The target is a glycosyltransferase from Pseudomonadota.

Target sequence: MTQSLNPSVSIIVPTYNEADSIVSLIQELFNYLPDGEVVVVDDASADGTADLVAALNDPRISLVRRTRDRGLASAIMRGIIEARAPVIGWIDADAWMLPPLLPKMIEGLGDYDMVVASRFVEGGGDDRHWMRVLASRAMNSFAHLVLGGYVKDFSSNFVVIRRKVLDAVLPIPTGYGEFFIELVHRSQLKGLKILEIPYVLSERTGGTSKSAPNLTNFLFYGMRYALRIVMARIKGVHYD

Starting nanobody, numbered sequentially along the chain: EVQLVESGGGLVQAGGSLRLSCVASGITIENPAMAWYRQPPGNERDWVATIALDVAAYADSVKGRFTVSRDNAKNTLYLQMNSLEPEDTATYYCWDIKNDIWGQGTLVTVSS

Co-folded model of the target and the binder:
């Protein structure tokens, strides 16, 4: 196998204890993007995640080992620094349904600056527990009300962009998934063209708390997102 | 409900070999990721090896000496331990990563 010196796309995969999913995800990524590279940013997993990635021994993979969890946003930024391709994207390690969409998302960059996988456009969906779906729809509706614009899904966190987009908007490397709300908002303020491609989010199965969603965590998480949305609106006005 | 039972531990002289087994019940036989950990006396659990699909990874301290494998038909995870050293003395645990279920452990003692 010849190492790609000029990958066509860089896909960043942040990981923390993803041994169950990371190998199959990487295999699917290369199945759909054979000329791409994968940048894994591992935050000191305890289950052998980083070592599994290394054991693949594939020159198209770059592995960054961090010594502690510094948040999702900083992991994505660290991956952007490693990425070499003119097209950059990122995907969660357990998002098995999303690699088949990547060719279509990259094709969308012909006419758009940023292509986002979206649960809330025609053809999209969310097959999770109804309370999680309702909360997610309410949060996204609130974001749309406060921030404006046309993007329906501010929080999917599955995106491809042209590298040049980073000259206009750079992710703020603090926090977790809420950073994506700010990135999308700032991209709209800069006049970037954003395409949403539909996808259906599938329920993650496990032997855990399906019977009693942690309401306190949902409320606390929702309050953090709501505050971040309001602050993004305020900061956006001041930046102009 | 997933239950994991380790076996195959015991006393062995340095340089010897043991094969540990971890039998899983109450789950599908094709778990994507399983791991071995060990807890030396008086210390924390240390990662030993992980297997996911056909890919295995090992801690540096056991590379080349230990081999993880599984038999899906028997729903069993194995750890072949060769060239054992006194430092390998520990209680060995298997872990079903997806379900976050641990076995009760099997003691391995390596005498010098």
């Amino acid at each position: 196998m010849t190492q790609s010196l000029n990958p066509s796309v860089s896909i960043i995969v942040p990981t923390y204890n993803e041994a169950d999913s990371i190998v199959s995800l990487i295999q699917e990524l290369f199945n759909y993007l054979p000329d791409g590279e994968v940048v894994v940013v591992d935050d000191a997993s305890a289950d052998g995640t980083a070592d599994l990635v290394a054991a693949l021994n594939d020159p198209r993979i770059s592995l960054v080992r961090r010594t502690r969890d510094r948040g999702l946003a900083s992991a994505i930024m660290r991956g952007i620094i490693e990425a070499r391709a003119p097209v950059i994207g990122w995907i969660d390690a357990d998002a098995w349904m999303l690699p088949p969409l990547l060719p279509k998302m990259i094709e969308g960059l012909g006419d758009y600056d940023m292509v986002v996988a979206s649960r809330f456009v025609e053809g999209g969906g969310d097959d999770r527990h109804w309370m999680r779906v309702l909360a997610s729809r309410a949060m996204n509706s609130f974001a749309h009300l406060v921030l404006g614009g046309y993007v329906k899904d501010f929080s999917s966190n599955f995106v491809v962009i042209r590298r040049k987009v980073l000259d206009a908007v750079l992710p703020i490397p603090t926090g977790y998934g809420e950073f994506f709300i700010e990135l999308v908002h700032r991209s709209q303020l800069k006049g970037l063209k954003i395409l949403e491609i539909p996808y259906v989010l599938s329920e993650r199965t496990g032997g855990t708390s399906k019977s009693a969603p942690n309401l306190t965590n949902f409320l606390f998480y929702g309050m953090r997102y709501a505050l971040r949305i309001v602050m993004a609106r305020i900061k956006g006005v001041h930046y102009d | 409900e997933v239950q994991l039972v380790e076996s195959g531990g015991g006393l062995v002289q340095a340089g010897g070999s043991l094969r540990l087994s971890c039998v899983a019940s109450g789950i599908t036989i094709e778990n994507p990721a399983m791991a071995w950990y060990r807890q030396p006396p008086g210390n924390e659990r240390d990662w030993v090896a992980t297997i996911a699909l056909d890919v295995a990874a090992y801690a540096d301290s056991v590379k080349g000496r230990f081999t993880v494998s599984r038999d899906n038909a028997k729903n069993t995870l194995y750890l072949q331990m060769n060239s054992l050293e006194p430092e390998d003395t520990a209680t060995y645990y298997c872990w079903d990563i997806k379900n976050d279920i641990w076995g009760q452990g099997t003691l391995v003692t390596v005498s010098s």

The structures described here, and every verdict on whether an edit strengthens, weakens or preserves binding, are computed rather than measured.

## Trial 1: L53→S

In the presence of L53→S, predicted binding to the target appears essentially unaffected. The binder's L53, in CDR2, rests against V23 and S24 on a target helix. Serine is shorter and polar, so it only grazes those residues, and the binder shifts its position. The leucine's contact may contribute little, or the shift may make up for its loss. The starting design remains the current lead.

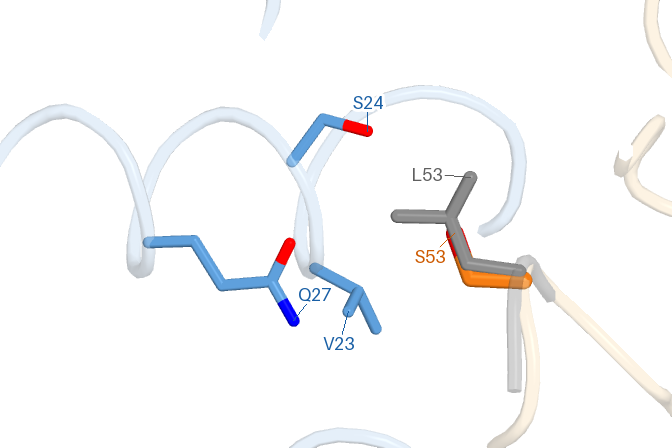
L53→S near target V23, S24 and Q27, with the old side chain in gray, the new one in orange and the target's residues in blue. These views use one predicted model apiece and draw its polar contacts as dashes; the text counts only contacts that most of the models share.

## Trial 2: L53→I

Following L53→I, predicted binding is reduced. The variant cannot be placed reliably on the target, so it is unknown what becomes of the contact with target V23 and S24. Isoleucine matches leucine in size and hydrophobicity but branches right beside the backbone. Since serine is tolerated, the cost plausibly comes from awkward shape more than from lost contact. The current lead keeps L53.

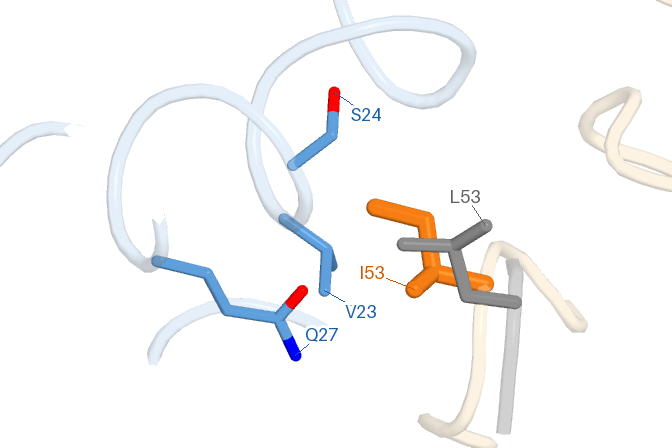
L53→I laid onto the earlier design's pose, with target V23, S24 and Q27.

## Trial 3: V55→L

The computed affinity of the V55→L variant, set against the current lead, comes out behind. The binder's V55, also in CDR2, lies against A55 of a second target helix, a small nonpolar pairing. With leucine, no dependable binding arrangement emerges. The longer side chain may need more room than this helix face offers. Valine stays.

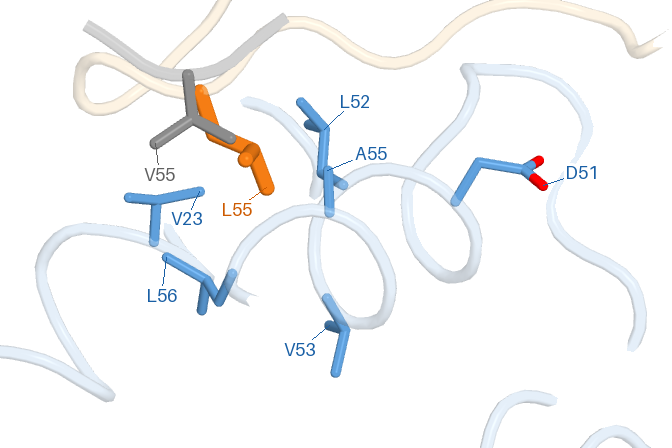
V55→L laid onto the earlier design's pose, with target residues including V23, L52, A55 and L56.

## Trial 4: P32→I

What P32→I produces, where the target is concerned, is much tighter predicted binding. Neither proline nor isoleucine at this CDR1 position holds a consistent contact with the target, so direct contacts do not explain the gain. The binder does settle into a different position. Proline restricts the backbone, and removing it may let CDR1 sit more favorably, including the neighboring A33, which meets target D20. The variant becomes the current lead.

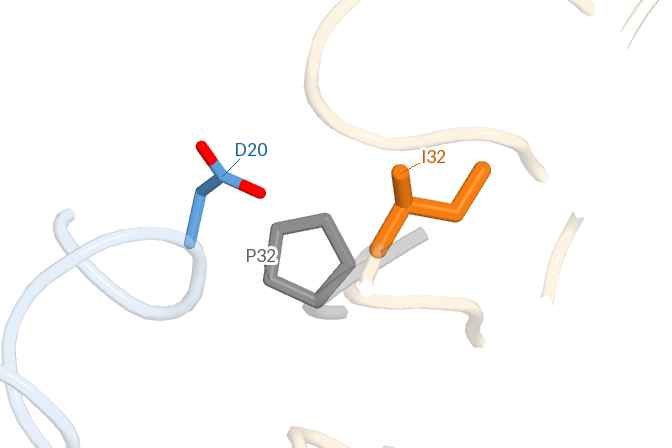
P32→I, shown with target D20.

## Trial 5: A57→N

The predicted effect of A57→N on binding, judged against the current lead, is a large reduction. The binder's A57, in CDR2, sets its methyl group against D51 and L52 of the target helix. The asparagine variant yields no trustworthy model of the complex. An amide is larger and needs hydrogen-bond partners when shielded from water, so it probably fits poorly in a close space partly lined by leucine. Alanine is retained.

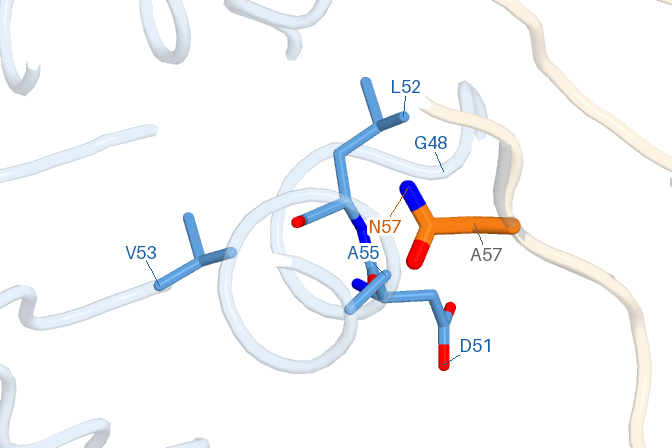
A57→N laid onto the earlier design's pose, with target residues including G48, D51, L52 and A55.

## Trial 6: I97→P

In the presence of I97→P, predicted binding appears enhanced. The binder's I97, in CDR3, only brushes target A19. Proline instead sits against D47 in a target loop, and the binder's A33 gains a contact with target A19.

The compact ring may fit better between these target loops and leave room for CDR1 to approach, and it may also steady CDR3. Proline's value evidently depends on location, since the predictions favor removing it at 32 and adding it at 97. The current lead now carries I32 and P97.

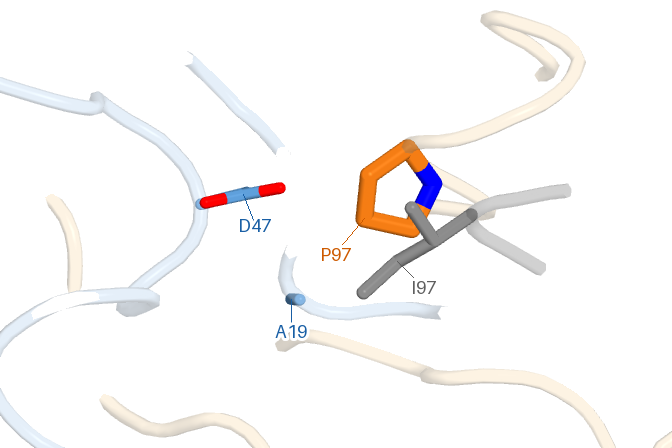
I97→P, shown with target A19 and D47.

## Trial 7: L53→Y

Following L53→Y, predicted binding is sharply reduced. Leucine in the current lead still rests on target V23 and S24, whereas the tyrosine variant has no well-defined placement. A long, rigid aromatic side chain may be hard to accommodate against this helix. That would agree with the earlier edits here, in which a smaller residue is accepted and a differently branched one is not. L53 stays.

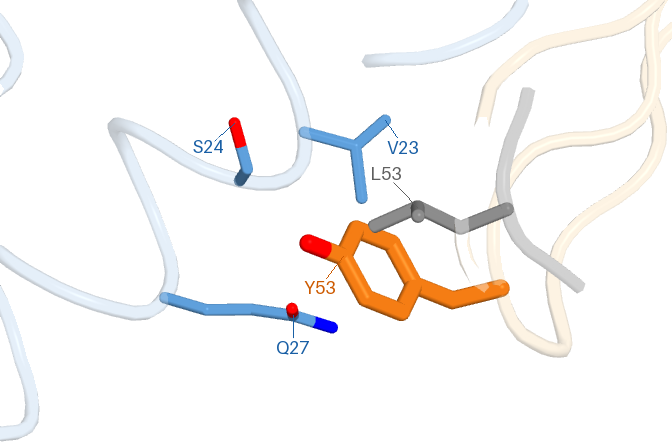
L53→Y, shown with target V23, S24 and Q27.

## Trial 8: T50→I

The computed affinity of the T50→I variant comes out far behind that of the current lead. The binder's T50, in CDR2, does two jobs: it hydrogen-bonds to the backbone of target D47, and it makes close contact with D47 and L52. Isoleucine keeps only the contact with L52. Elsewhere, a hydrogen bond that the current lead makes from the backbone of its A33 to target D20 also disappears.

Isoleucine is branched like threonine but has no hydroxyl and is bulkier. It likely deprives the target backbone of a polar partner and disturbs the fit as far away as CDR1. Threonine is kept.

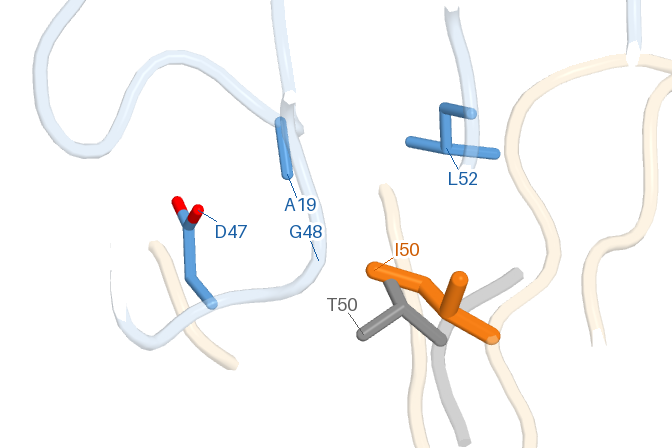
T50→I, shown with target A19, D47, G48 and L52.

## Trial 9: A33→L

What A33→L produces is much weaker predicted binding. In the current lead, this CDR1 alanine nestles against target A19 and D20 while its backbone hydrogen-bonds to D20. The leucine variant cannot be positioned with any certainty. A backbone hydrogen bond requires the main chain to come close to its partner, and a larger side chain would plausibly hold it away. The current lead keeps A33.

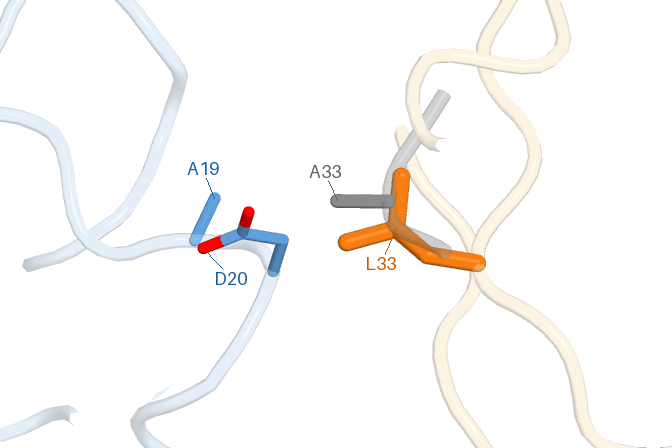
A33→L, shown with target A19 and D20.

## Trial 10: A52→H

The predicted effect of A52→H on binding, judged against the current lead, is roughly neutral. The binder's A52, in CDR2, touches target L52. Histidine trades this for contact with target D20 and hydrogen bonds to the backbone of target A19 and D20. Meanwhile, the binder's adjacent L53 loses its contact with target V23 and S24.

The polar gains and the lost packing seem to cancel. New hydrogen bonds need not help, since the groups involved must first give up their bonds to water. The edit is not carried forward.

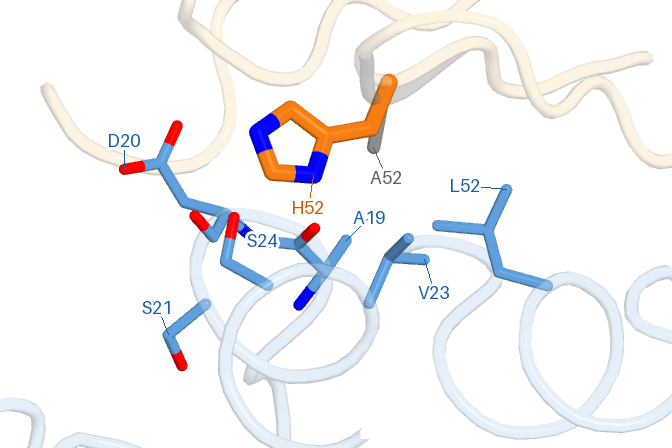
A52→H, shown with target residues including A19, D20, V23, S24 and L52.

## Trial 11: A57→N

In the presence of A57→N, now made on a current lead that includes P97, predicted binding appears greatly diminished. Alanine still lies against target D51 and L52, and asparagine again leaves the binder's placement unresolved. The same result in both backgrounds suggests a local mismatch, though it does not separate size from polarity as the cause. A57 stays.

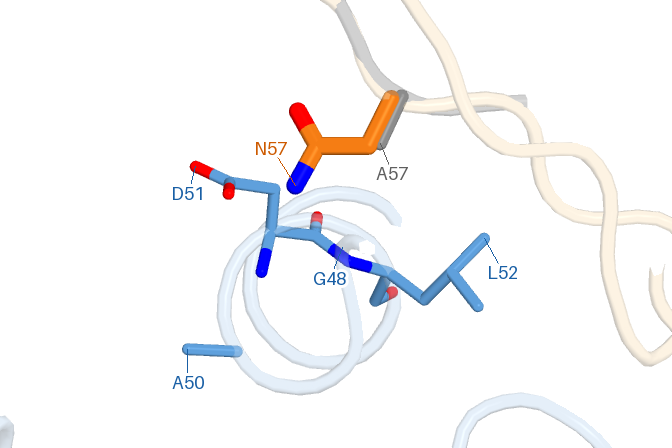
A57→N laid onto the earlier design's pose, with target G48, A50, D51 and L52.

## Trial 12: P97→L

Following P97→L, predicted binding is reduced. The CDR3 residue gives up proline's contact with target D47 and leans on target A19 instead. The binder's A33 loses both its contact with A19 and its backbone hydrogen bond to D20, and the binder's K98 parts from D20. A new contact between binder A52 and target V23 does not appear to compensate.

Leucine seems to take the place beside A19 that A33 would otherwise fill. Isoleucine also reaches toward A19 and also trails proline, which supports the idea that larger aliphatic side chains here compete with CDR1. Proline is retained.

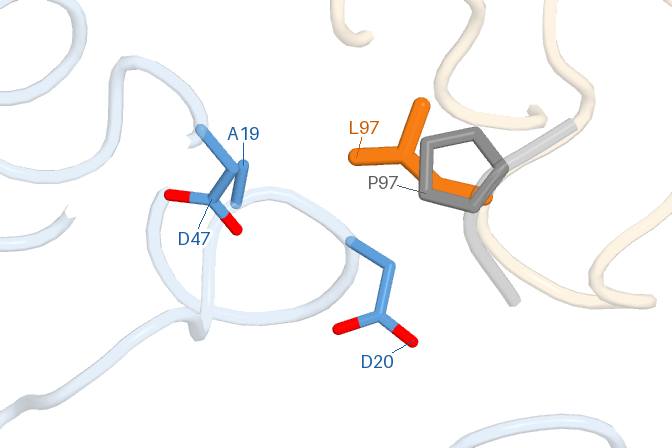
P97→L with the old binder laid onto the new pose, shown with target A19, D20 and D47.

## Trial 13: I32→K

The computed affinity of the I32→K variant, set against the current lead, comes out ahead. Isoleucine at this CDR1 position now skims target D20, and lysine does no more, so the contacts leave the gain unexplained. A positive charge may be attracted at a distance by the acidic D20, and lysine may suit a solvent-facing position better, but no salt bridge is seen. The variant becomes the current lead, with K32 and P97.

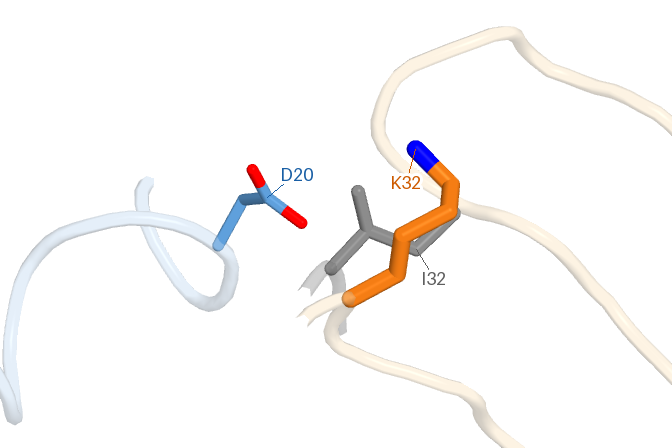
I32→K, shown with target D20.

## Trial 14: A52→G

What A52→G produces is far weaker predicted binding. Glycine removes the methyl group that meets target L52, and no reliable complex is obtained. Histidine also gives up that contact without a net cost, but it supplies other interactions. Glycine offers no replacement and may make CDR2 too flexible as well. The current lead keeps A52.

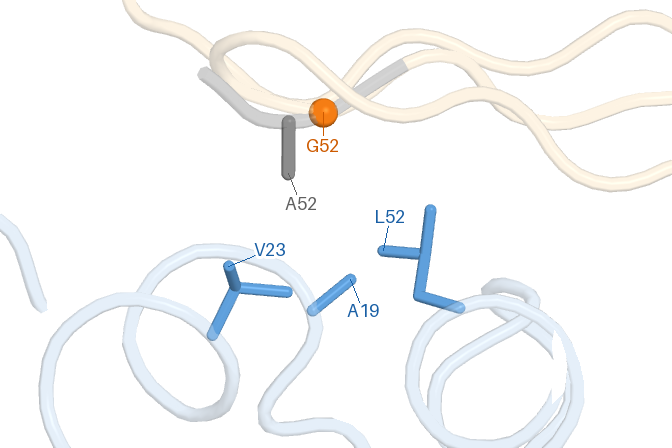
A52→G, shown with target A19, V23 and L52.

## Trial 15: L53→F

The predicted effect of L53→F on binding, judged against the current lead, is a reduction. Phenylalanine lies against target V23 and S24 just as leucine does, so the contacts alone do not account for the drop. Together with the results for serine, isoleucine and tyrosine, it suggests that aromatic bulk or branching near the backbone costs more here than losing contact does. Leucine is kept.

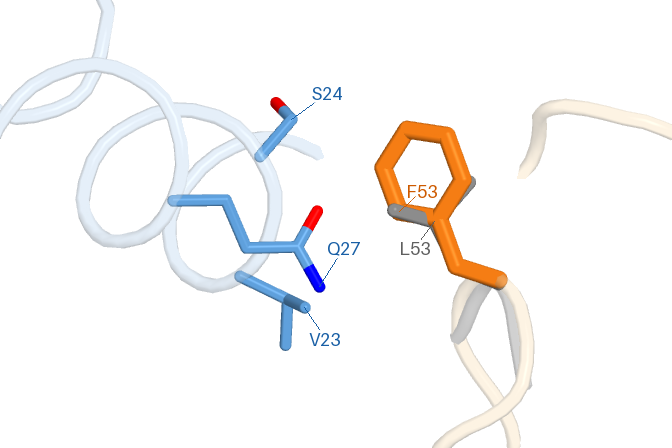
L53→F, shown with target V23, S24 and Q27.

## The final design

The best design overall is the one from trial 13. It differs from the start by P32→K/I97→P, with position 32 changed by way of isoleucine. Its predicted binding is far better than that of the starting nanobody, and its interface is modelled with confidence.

Final sequence: EVQLVESGGGLVQAGGSLRLSCVASGITIENKAMAWYRQPPGNERDWVATIALDVAAYADSVKGRFTVSRDNAKNTLYLQMNSLEPEDTATYYCWDPKNDIWGQGTLVTVSS

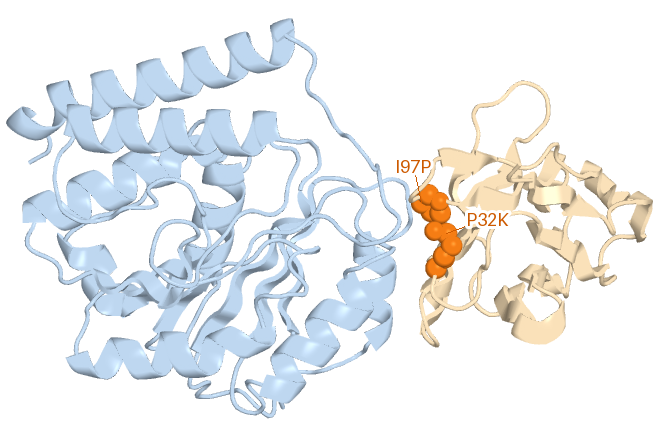
The whole final complex, with the target in pale blue, the binder in pale orange and the side chains that differ from the start as orange spheres.

## What this target wants from a binder

The predictions favor a close fit from compact side chains, anchored by hydrogen bonds. At the target loop holding A19 and D20, they favor alanine at binder position 33, whose backbone bonds to D20. At the loop holding A46 and D47, they favor the hydroxyl-bearing T50, which bonds to the D47 backbone, and P97, which rests against D47. Position 32 has little direct contact yet matters greatly, with lysine preferred to isoleucine and isoleucine to proline.

Against the target helices, the predictions favor modest nonpolar residues in CDR2. The binder's A52 meets target L52, its A57 meets D51 and L52, and its V55 ends up against V23, L52 and L56. Binder L53 covers target V23 and S24. Serine at 53 and histidine at 52 are each tolerated without a gain.

Other binder residues contribute contacts but are untested. Framework Y37 hydrogen-bonds to the backbone of target A46, framework W47 lies against G48 and D51, and W95 in CDR3 meets D47. The binder's K98 touches D20 but also sits near target R204, a like charge that may repel it.

The predictions disfavor leucine at binder positions 33, 55 and 97, asparagine at 57, glycine at 52, and isoleucine or the aromatic residues tried at 53. They also weigh heavily against replacing T50 with isoleucine: at this site, a larger hydrophobic side chain is a poor trade for a well-placed hydrogen bond.